Designing an antibody against a DUF6894 protein

How does an antibody grip a surface where greasy side chains sit beside polar and acidic ones? Nonpolar groups favor being covered, but a polar group that loses its water needs a new partner. This site on the DUF6894 domain-containing protein of Microvirga aerilata presents both, across loops, strands and a helix. All structures and binding effects here are computed estimates, and only experiments could confirm them.

Target sequence: MPRYFFNVHIGSDVLGDPDGQDLRDPDQAWEVAKAMAQNLMQTKFEQPINWASSHIEVKDQADEIILEFPFLEAIQIDTQPH

Starting antibody Fv: VH: DVQLQESGPSLVKPSQTLSLTCSVTGDSITSNHWSWIRKFPGNRLEYMGYVMSSGTTYYNPSLKSRISITRDTSKNQYYLDLNSVTTEDTATYYCANLDLDYWGQGTLVTVSA VL: DIVLTQSPATLSVTPGNSVSLSCRASQSVGVYLHWYQQKSHESPRLLIKFANQLESGIPSRFSGSGSGTDFTLSINSVETEDFGMYFCQQNQNLPLTFGGGTKLEIK

The two are predicted to dock like this:
């Protein structure tokens, strides 16, 4: 299984992911990034976090960026099926 | 110091595509996330969309499939294309970063026959 | 979309007096409410971020308060340079939205 690394970018700060996770494919990595974003946005911090300019960067073992997940895209919005 | 400047035509005919350029200096466009905003006559502001450092885009549903935001990293520029314009698209168009703390000076685009 | 309703639409004030501008959100935005000033022929200028945090370089006569749905921008001892438009803006939800503005004008 490919291994993916989920680095959290909040402003200029980066919370690295040294271990990564073995996942089936990039679609599963996207679902993991979405769940991480939802969990972090529900976490109480001492200062408000600017989620609009924050994202989760997903890299593979070759250090290639696979996807970038903006935090605000994880907010549940009442949407129609495609 | 980051600076943004809009450029493009000031007059566009109905049914045409409105195309604008934002030139960024003082930062690489791949190091940040960039937005387009417009201000209508009467002072109503509308957030149009963004392009992420990775190239991922978001478009306001109010613009449906008419909007496209692209970039050219070699020129350090990003672009707005708005298709099938009407007189209701007459506005001052701004480029800005996603945090909306750096803004261009704005460019007035009039849609008129 | 989250609708931000600003009131009043116009405020007339004599320099030296204090004013308060209101912004009401159609649903909670927590503290993700920001205030901008826009003078004629200028781009918007950030004044207050996260409801009550004064942006660097903004005079201390500006202050913000509120959370959730009801927010206030206060200007203590208005100066002639303060006249112009004031907008609130939320970044709790996409799309980002702005209020309709309050015009601050000389009485």

HC and LC denote the antibody's heavy and light chains, and numbering runs sequentially along each chain. At the outset, LC loops and HC CDR-H3 meet the target from Pro48 to Ser53, CDR-H2 lies over target His55, Glu68, Pro70 and Glu73, and CDR-L3 reaches the helix. Each mutant is compared with the baseline, the best design so far.

What happens with HC p.Tyr50Phe + LC p.Phe50Trp? Prediction: binding is greatly reduced. HC Tyr50, in CDR-H2, hydrogen-bonds to target Glu73, and phenylalanine lacks the necessary hydroxyl. LC Phe50, in CDR-L2, rests against target Pro48, Ile49 and Asn50, where tryptophan would need more room. The mutant cannot be placed reliably, and either edit could be responsible.

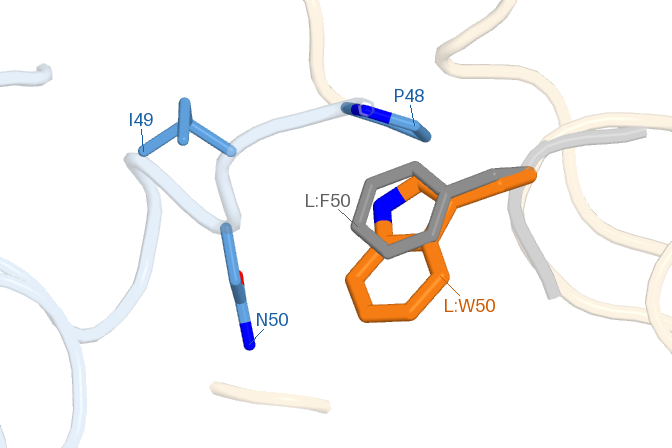
LC p.Phe50Trp beside target Pro48, Ile49 and Asn50, with the old side chain gray, the new one orange and the target blue. These views use one predicted model apiece and draw its polar contacts as dashes; the description keeps to bonds found in a majority of the models.

How does LC p.Tyr32Met fare? Prediction: binding is reduced. This CDR-L1 tyrosine lies against target Trp51 and hydrogen-bonds to both that residue and the Ile49 backbone. The mutant's pose is uncertain, but methionine has neither ring nor hydroxyl, which probably explains the loss.

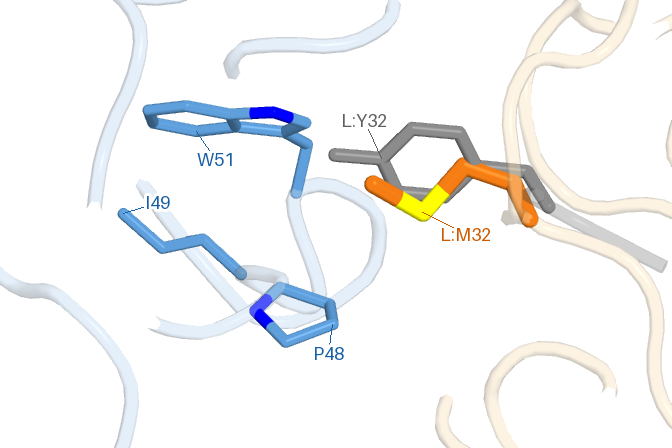
LC p.Tyr32Met with target Pro48, Ile49 and Trp51.

What about HC p.Tyr50Asn + LC p.Val31Leu? Prediction: the pair reduces binding and leaves no dependable pose. Asparagine can donate a hydrogen bond but may be too short to reach target Glu73. Leucine enlarges a CDR-L1 side chain that already touches target Pro48. The two effects cannot be separated.

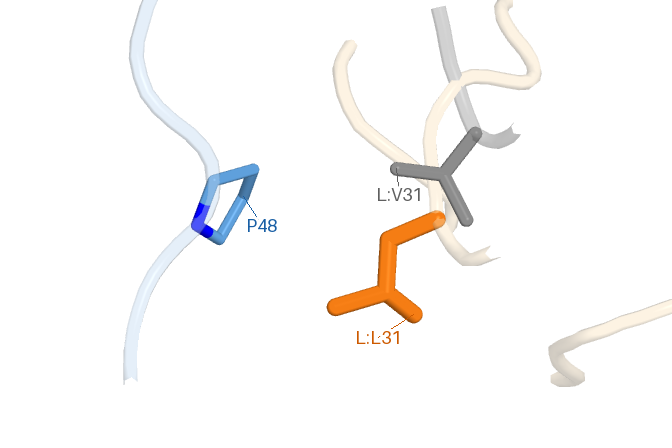
LC p.Val31Leu beside target Pro48.

What does LC p.Asn91Thr do in CDR-L3? Prediction: binding is essentially unchanged. Threonine keeps the contact with target Ala52 but gives up the hydrogen bond to Asn50, while HC Leu98 gains contact with target Ser53. Either that bond contributes little or the new packing offsets it. The baseline keeps asparagine.

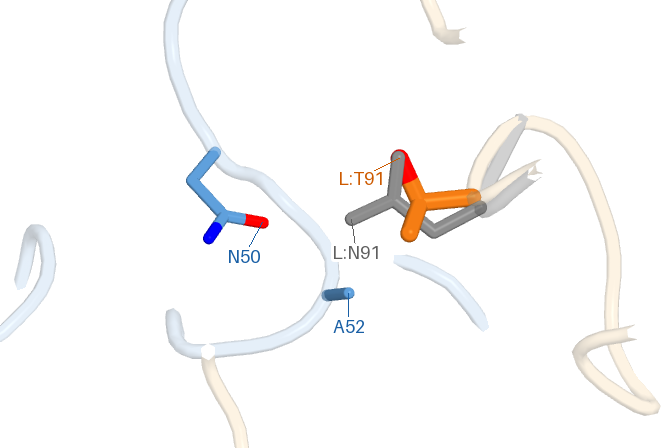
LC p.Asn91Thr with target Asn50 and Ala52.

What follows from HC p.Tyr50Lys? Prediction: reduced binding. Lysine could in principle replace the hydrogen bond to target Glu73 with a salt bridge, yet no clear binding arrangement emerges. Perhaps the rigid ring is needed to fill the space and aim the donor.

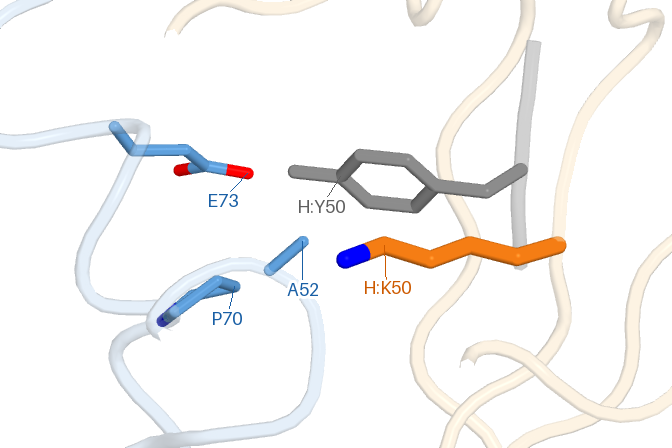
HC p.Tyr50Lys near target Ala52, Pro70 and Glu73.

And HC p.Ser53Tyr + p.Asp99Tyr? Prediction: binding is sharply reduced. HC Ser53, in CDR-H2, has no consistent target contact, whereas Asp99, in CDR-H3, hydrogen-bonds to target Asn50 and Ser53. The mutant's position is unresolved. Trading a compact carboxylate for a large ring is a plausible cause, though the other tyrosine may also interfere.

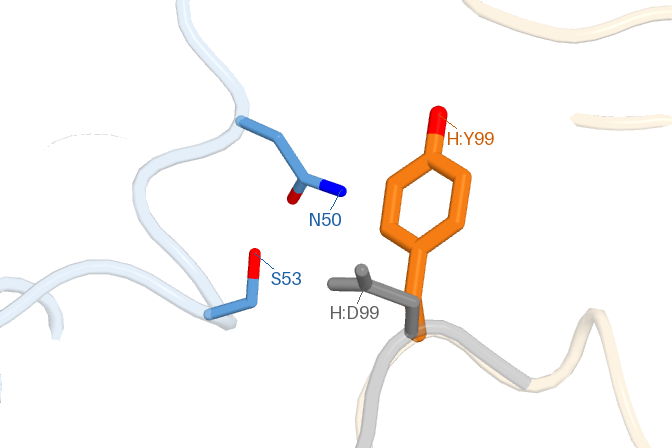
HC p.Asp99Tyr, laid onto the baseline pose, with target Asn50 and Ser53.

Where does LC p.Tyr32Leu lead? Prediction: to greatly reduced binding, without a trustworthy pose. Leucine is hydrophobic enough to sit beside target Trp51, but cannot supply tyrosine's hydrogen bonds to it or to the Ile49 backbone. Greasiness alone seems insufficient here.

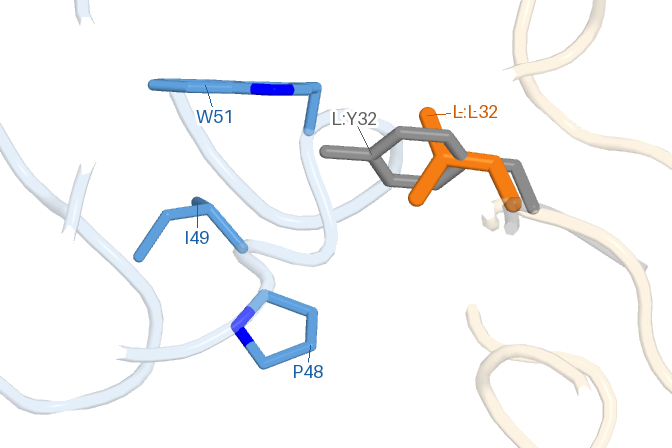
LC p.Tyr32Leu with target Pro48, Ile49 and Trp51.

What comes of HC p.Met52Phe in CDR-H2? Prediction: binding is improved. Methionine touches target His55 and Pro70, and phenylalanine keeps both while extending to target Ser53 and Ser54. HC Thr56 also settles against Pro70, and LC Tyr32 against Ile49. A broad, rigid ring probably covers this patch better than a flexible chain. This mutant becomes the baseline.

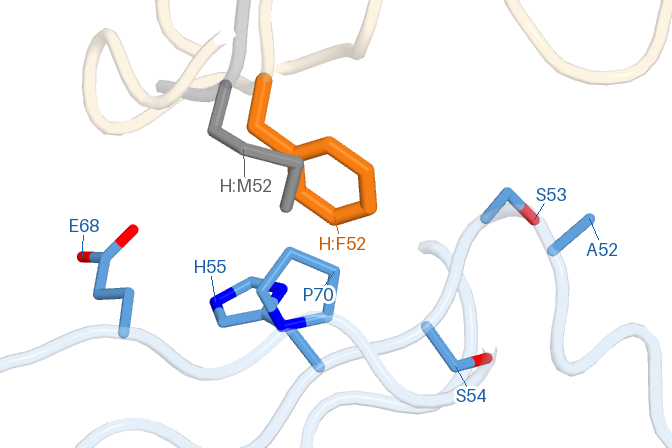
HC p.Met52Phe with target Ala52, Ser53, Ser54, His55, Glu68 and Pro70.

How does the interface respond to HC p.Asp99Ile? Prediction: binding is severely reduced, and the complex is no longer well defined. Isoleucine's side chain cannot hydrogen-bond to target Asn50 or Ser53, so it would cover polar groups without satisfying them. This single edit shows that the position matters in its own right.

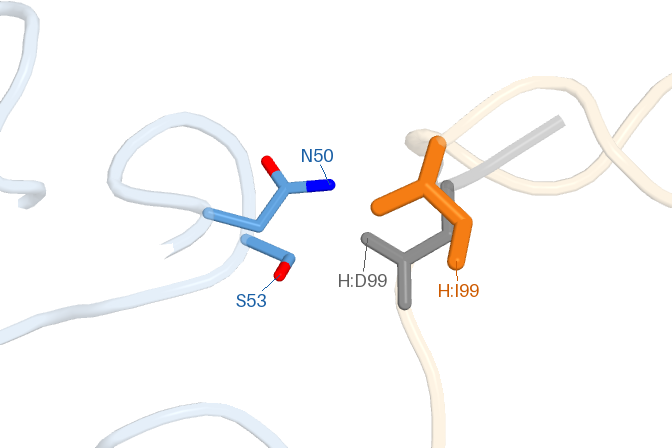
HC p.Asp99Ile with target Asn50 and Ser53.

What is the effect of LC p.Phe50Tyr + p.Gln92Ile? Prediction: improved binding. The ring at LC 50 stays on target Pro48 but loses contact with Asn50. In CDR-L3, Gln92 only grazes target Leu72 and Ile75, and isoleucine just as lightly brushes Met41, Trp51 and Leu72. LC Tyr32 gains contact with Pro48. Nonpolar neighbors may suit isoleucine, but these contacts do not clearly explain the gain or single out an edit. Both are carried forward.

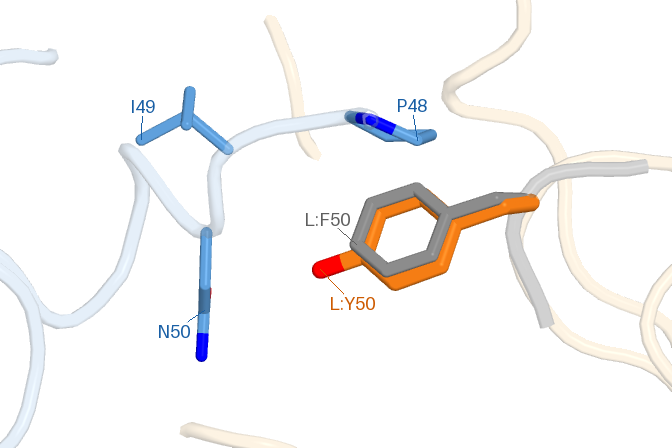
LC p.Phe50Tyr with target Pro48, Ile49 and Asn50.

What happens with LC p.Leu94Phe in CDR-L3? Prediction: binding is greatly reduced. Leucine sits against Leu72 and Glu73 on the target helix, whereas phenylalanine meets Gln76 instead. HC Thr56 also loses touch with target Pro70. The ring seems not to fit leucine's place, and may disturb the neighboring interface.

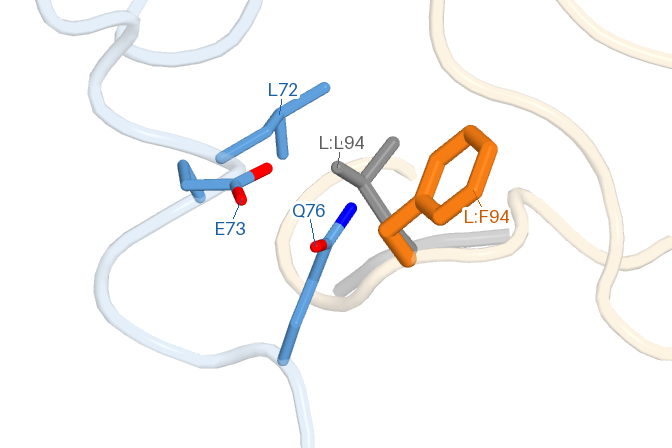
LC p.Leu94Phe with target Leu72, Glu73 and Gln76.

How does HC p.Thr56Trp fare in CDR-H2? Prediction: binding is reduced. Tryptophan retains threonine's contact with target Pro70, and also touches and hydrogen-bonds to Glu73. The added contacts do not explain the result, although fitting so large a ring could carry a cost.

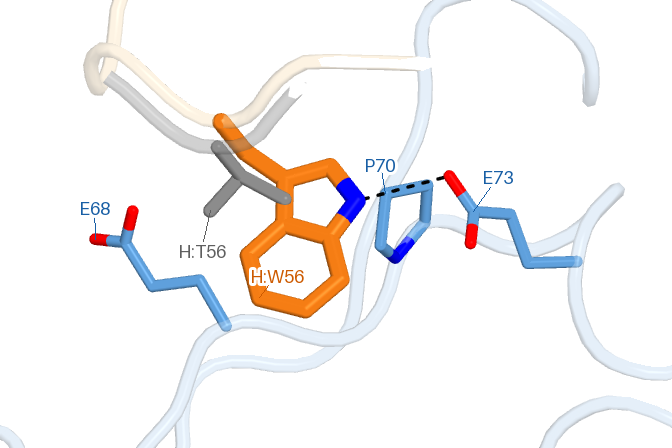
HC p.Thr56Trp with target Glu68, Pro70 and Glu73.

What about HC p.Ser54Leu, in the same loop? Prediction: this edit improves binding. Serine touches and hydrogen-bonds to target Glu68. Leucine still touches that residue, bonds to it through the backbone, and reaches target Ile65. HC Thr56 now lies against Glu68 too, forming backbone and side-chain hydrogen bonds. The loop apparently gains nonpolar contact while keeping the acid satisfied. Leu54 joins the baseline.

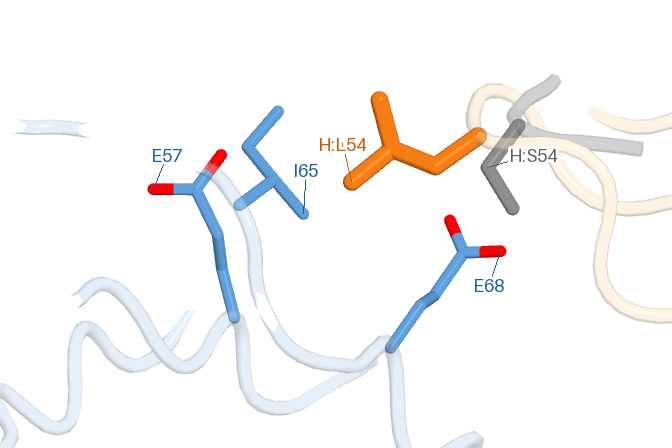
HC p.Ser54Leu with target Glu57, Ile65 and Glu68.

What does LC p.Asn93Tyr do in CDR-L3? Prediction: binding stays about the same. Asparagine only skims target Leu72 and Ile75, while tyrosine lies along Ile75, Gln76 and Ile77. LC Ile2 gains contact with target Ile77 and LC Ile92 with Trp51, but LC Asn91 loses Ala52. Gains and losses may cancel, and the edit is not kept.

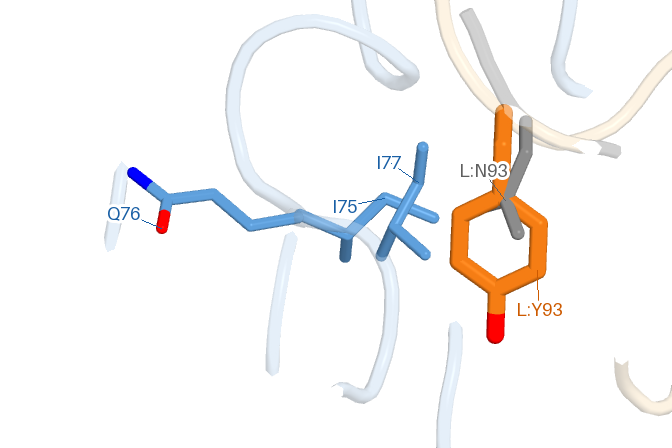
LC p.Asn93Tyr with target Ile75, Gln76 and Ile77.

What follows from HC p.Thr56Lys? Prediction: binding is improved. Threonine's side-chain hydrogen bonds to target Glu68 disappear, but the backbone bond remains, as does contact with Glu68 and Pro70. Lysine adds a salt bridge to Glu73, and HC His33 and Leu54 gain contact with target His55. A slender, positive side chain probably suits this acidic patch better than short threonine or bulky, neutral tryptophan. The baseline takes Lys56.

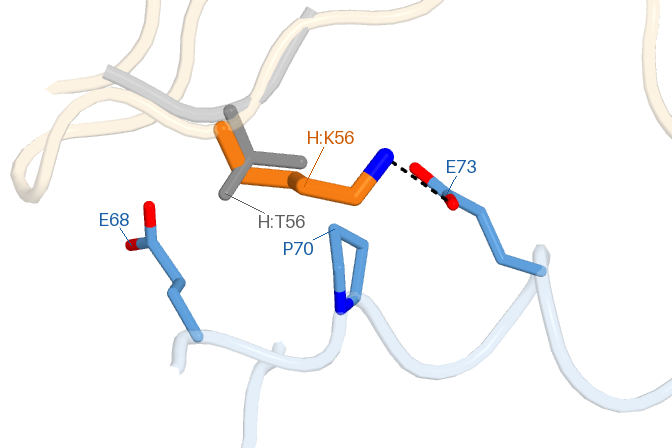
HC p.Thr56Lys with target Glu68, Pro70 and Glu73.

And HC p.Gly55Val + LC p.Tyr32Gln? Prediction: binding is sharply reduced, with no reliable pose. The backbone of Gly55 hydrogen-bonds to target Glu68, and valine could restrict this stretch of CDR-H2. Glutamine is polar but lacks the ring that now touches target Pro48, Ile49 and Trp51. Neither edit can be blamed alone.

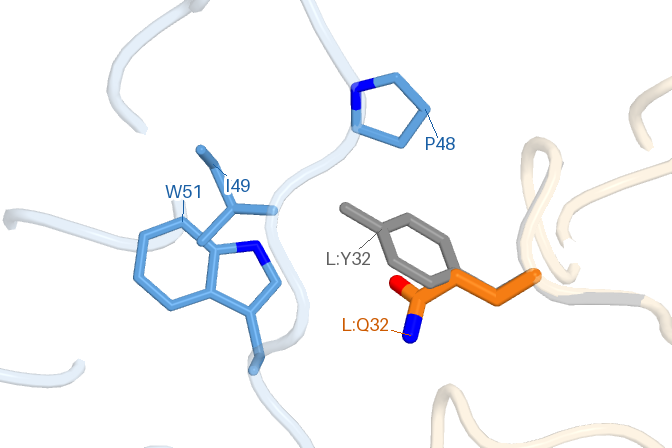
LC p.Tyr32Gln, laid onto the baseline pose, with target Pro48, Ile49 and Trp51.

What does HC p.Tyr50Lys do on the present baseline? Prediction: it greatly reduces binding, again leaving the pose uncertain. Tyrosine now rests against target Pro70 as well as bonding to Glu73, so there may be more to lose. Lysine helps at HC 56 and hurts here, suggesting that charge pays only where the geometry suits it.

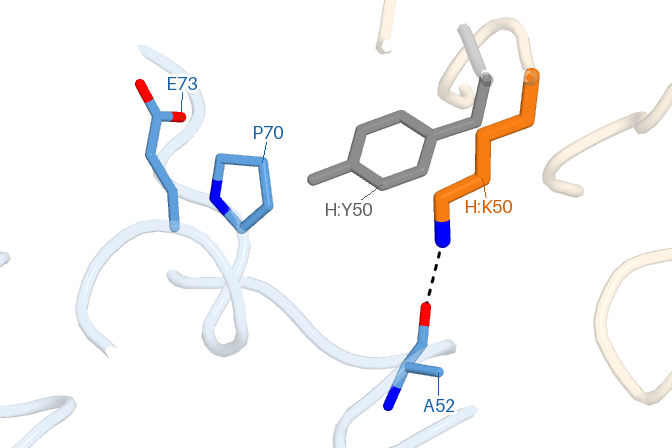
HC p.Tyr50Lys with target Ala52, Pro70 and Glu73.

How does LC p.Tyr32Val fare? Prediction: binding is severely reduced, and the antibody cannot be placed with confidence. Valine is probably too short to span target Pro48, Ile49 and Trp51, and its side chain offers no hydrogen bond. Like methionine and leucine, it lacks tyrosine's combination of flat surface and polar tip.

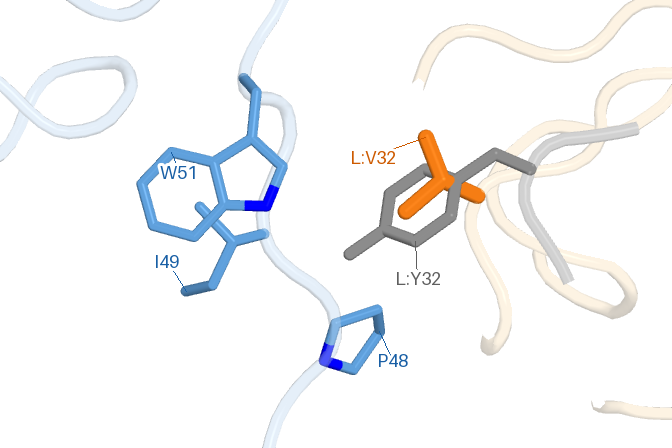
LC p.Tyr32Val with target Pro48, Ile49 and Trp51.

The best design overall carries HC p.Met52Phe + p.Ser54Leu + p.Thr56Lys and LC p.Phe50Tyr + p.Gln92Ile. Its predicted binding is greatly improved over the start, and its interface is modelled with confidence.

Final antibody Fv: VH: DVQLQESGPSLVKPSQTLSLTCSVTGDSITSNHWSWIRKFPGNRLEYMGYVFSLGKTYYNPSLKSRISITRDTSKNQYYLDLNSVTTEDTATYYCANLDLDYWGQGTLVTVSA VL: DIVLTQSPATLSVTPGNSVSLSCRASQSVGVYLHWYQQKSHESPRLLIKYANQLESGIPSRFSGSGSGTDFTLSINSVETEDFGMYFCQQNINLPLTFGGGTKLEIK

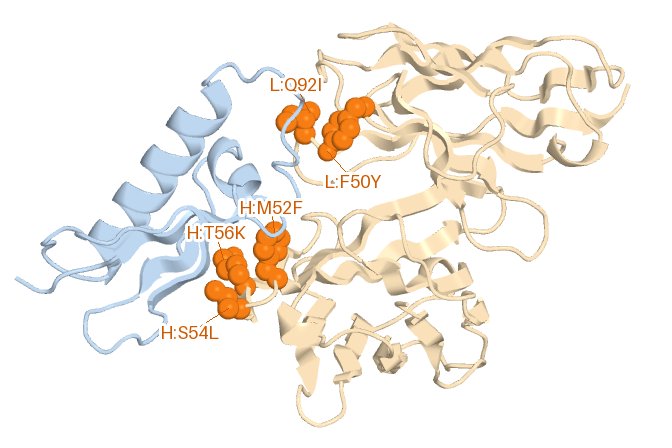
The whole final complex, with the target pale blue, the antibody pale orange and side chains that differ from the start as orange spheres.

So what does this target want? The predictions favor keeping the anchors that supply well-placed hydrogen bonds: LC Tyr32 at target Ile49 and Trp51, HC Asp99 at target Asn50 and Ser53, and HC Tyr50 at target Glu73. They also favor a leucine-sized side chain at LC 94, against the helix.

The clearest predicted gains come from CDR-H2: an aromatic ring at HC 52 over target His55 and Pro70, an aliphatic side chain at HC 54 reaching Ile65, and a long cation at HC 56 pairing with Glu73, while the loop's backbone holds Glu68. LC Tyr50 and Ile92 are supported only as a pair, and LC 91 and 93 each tolerate the substitution tried.

The predictions disfavor nonpolar replacements for LC Tyr32 or HC Asp99, lysine at HC 50, and bulky rings at LC 94 or HC 56. On this surface, they favor a side chain matched to its neighbors in shape and polarity over one that simply touches more.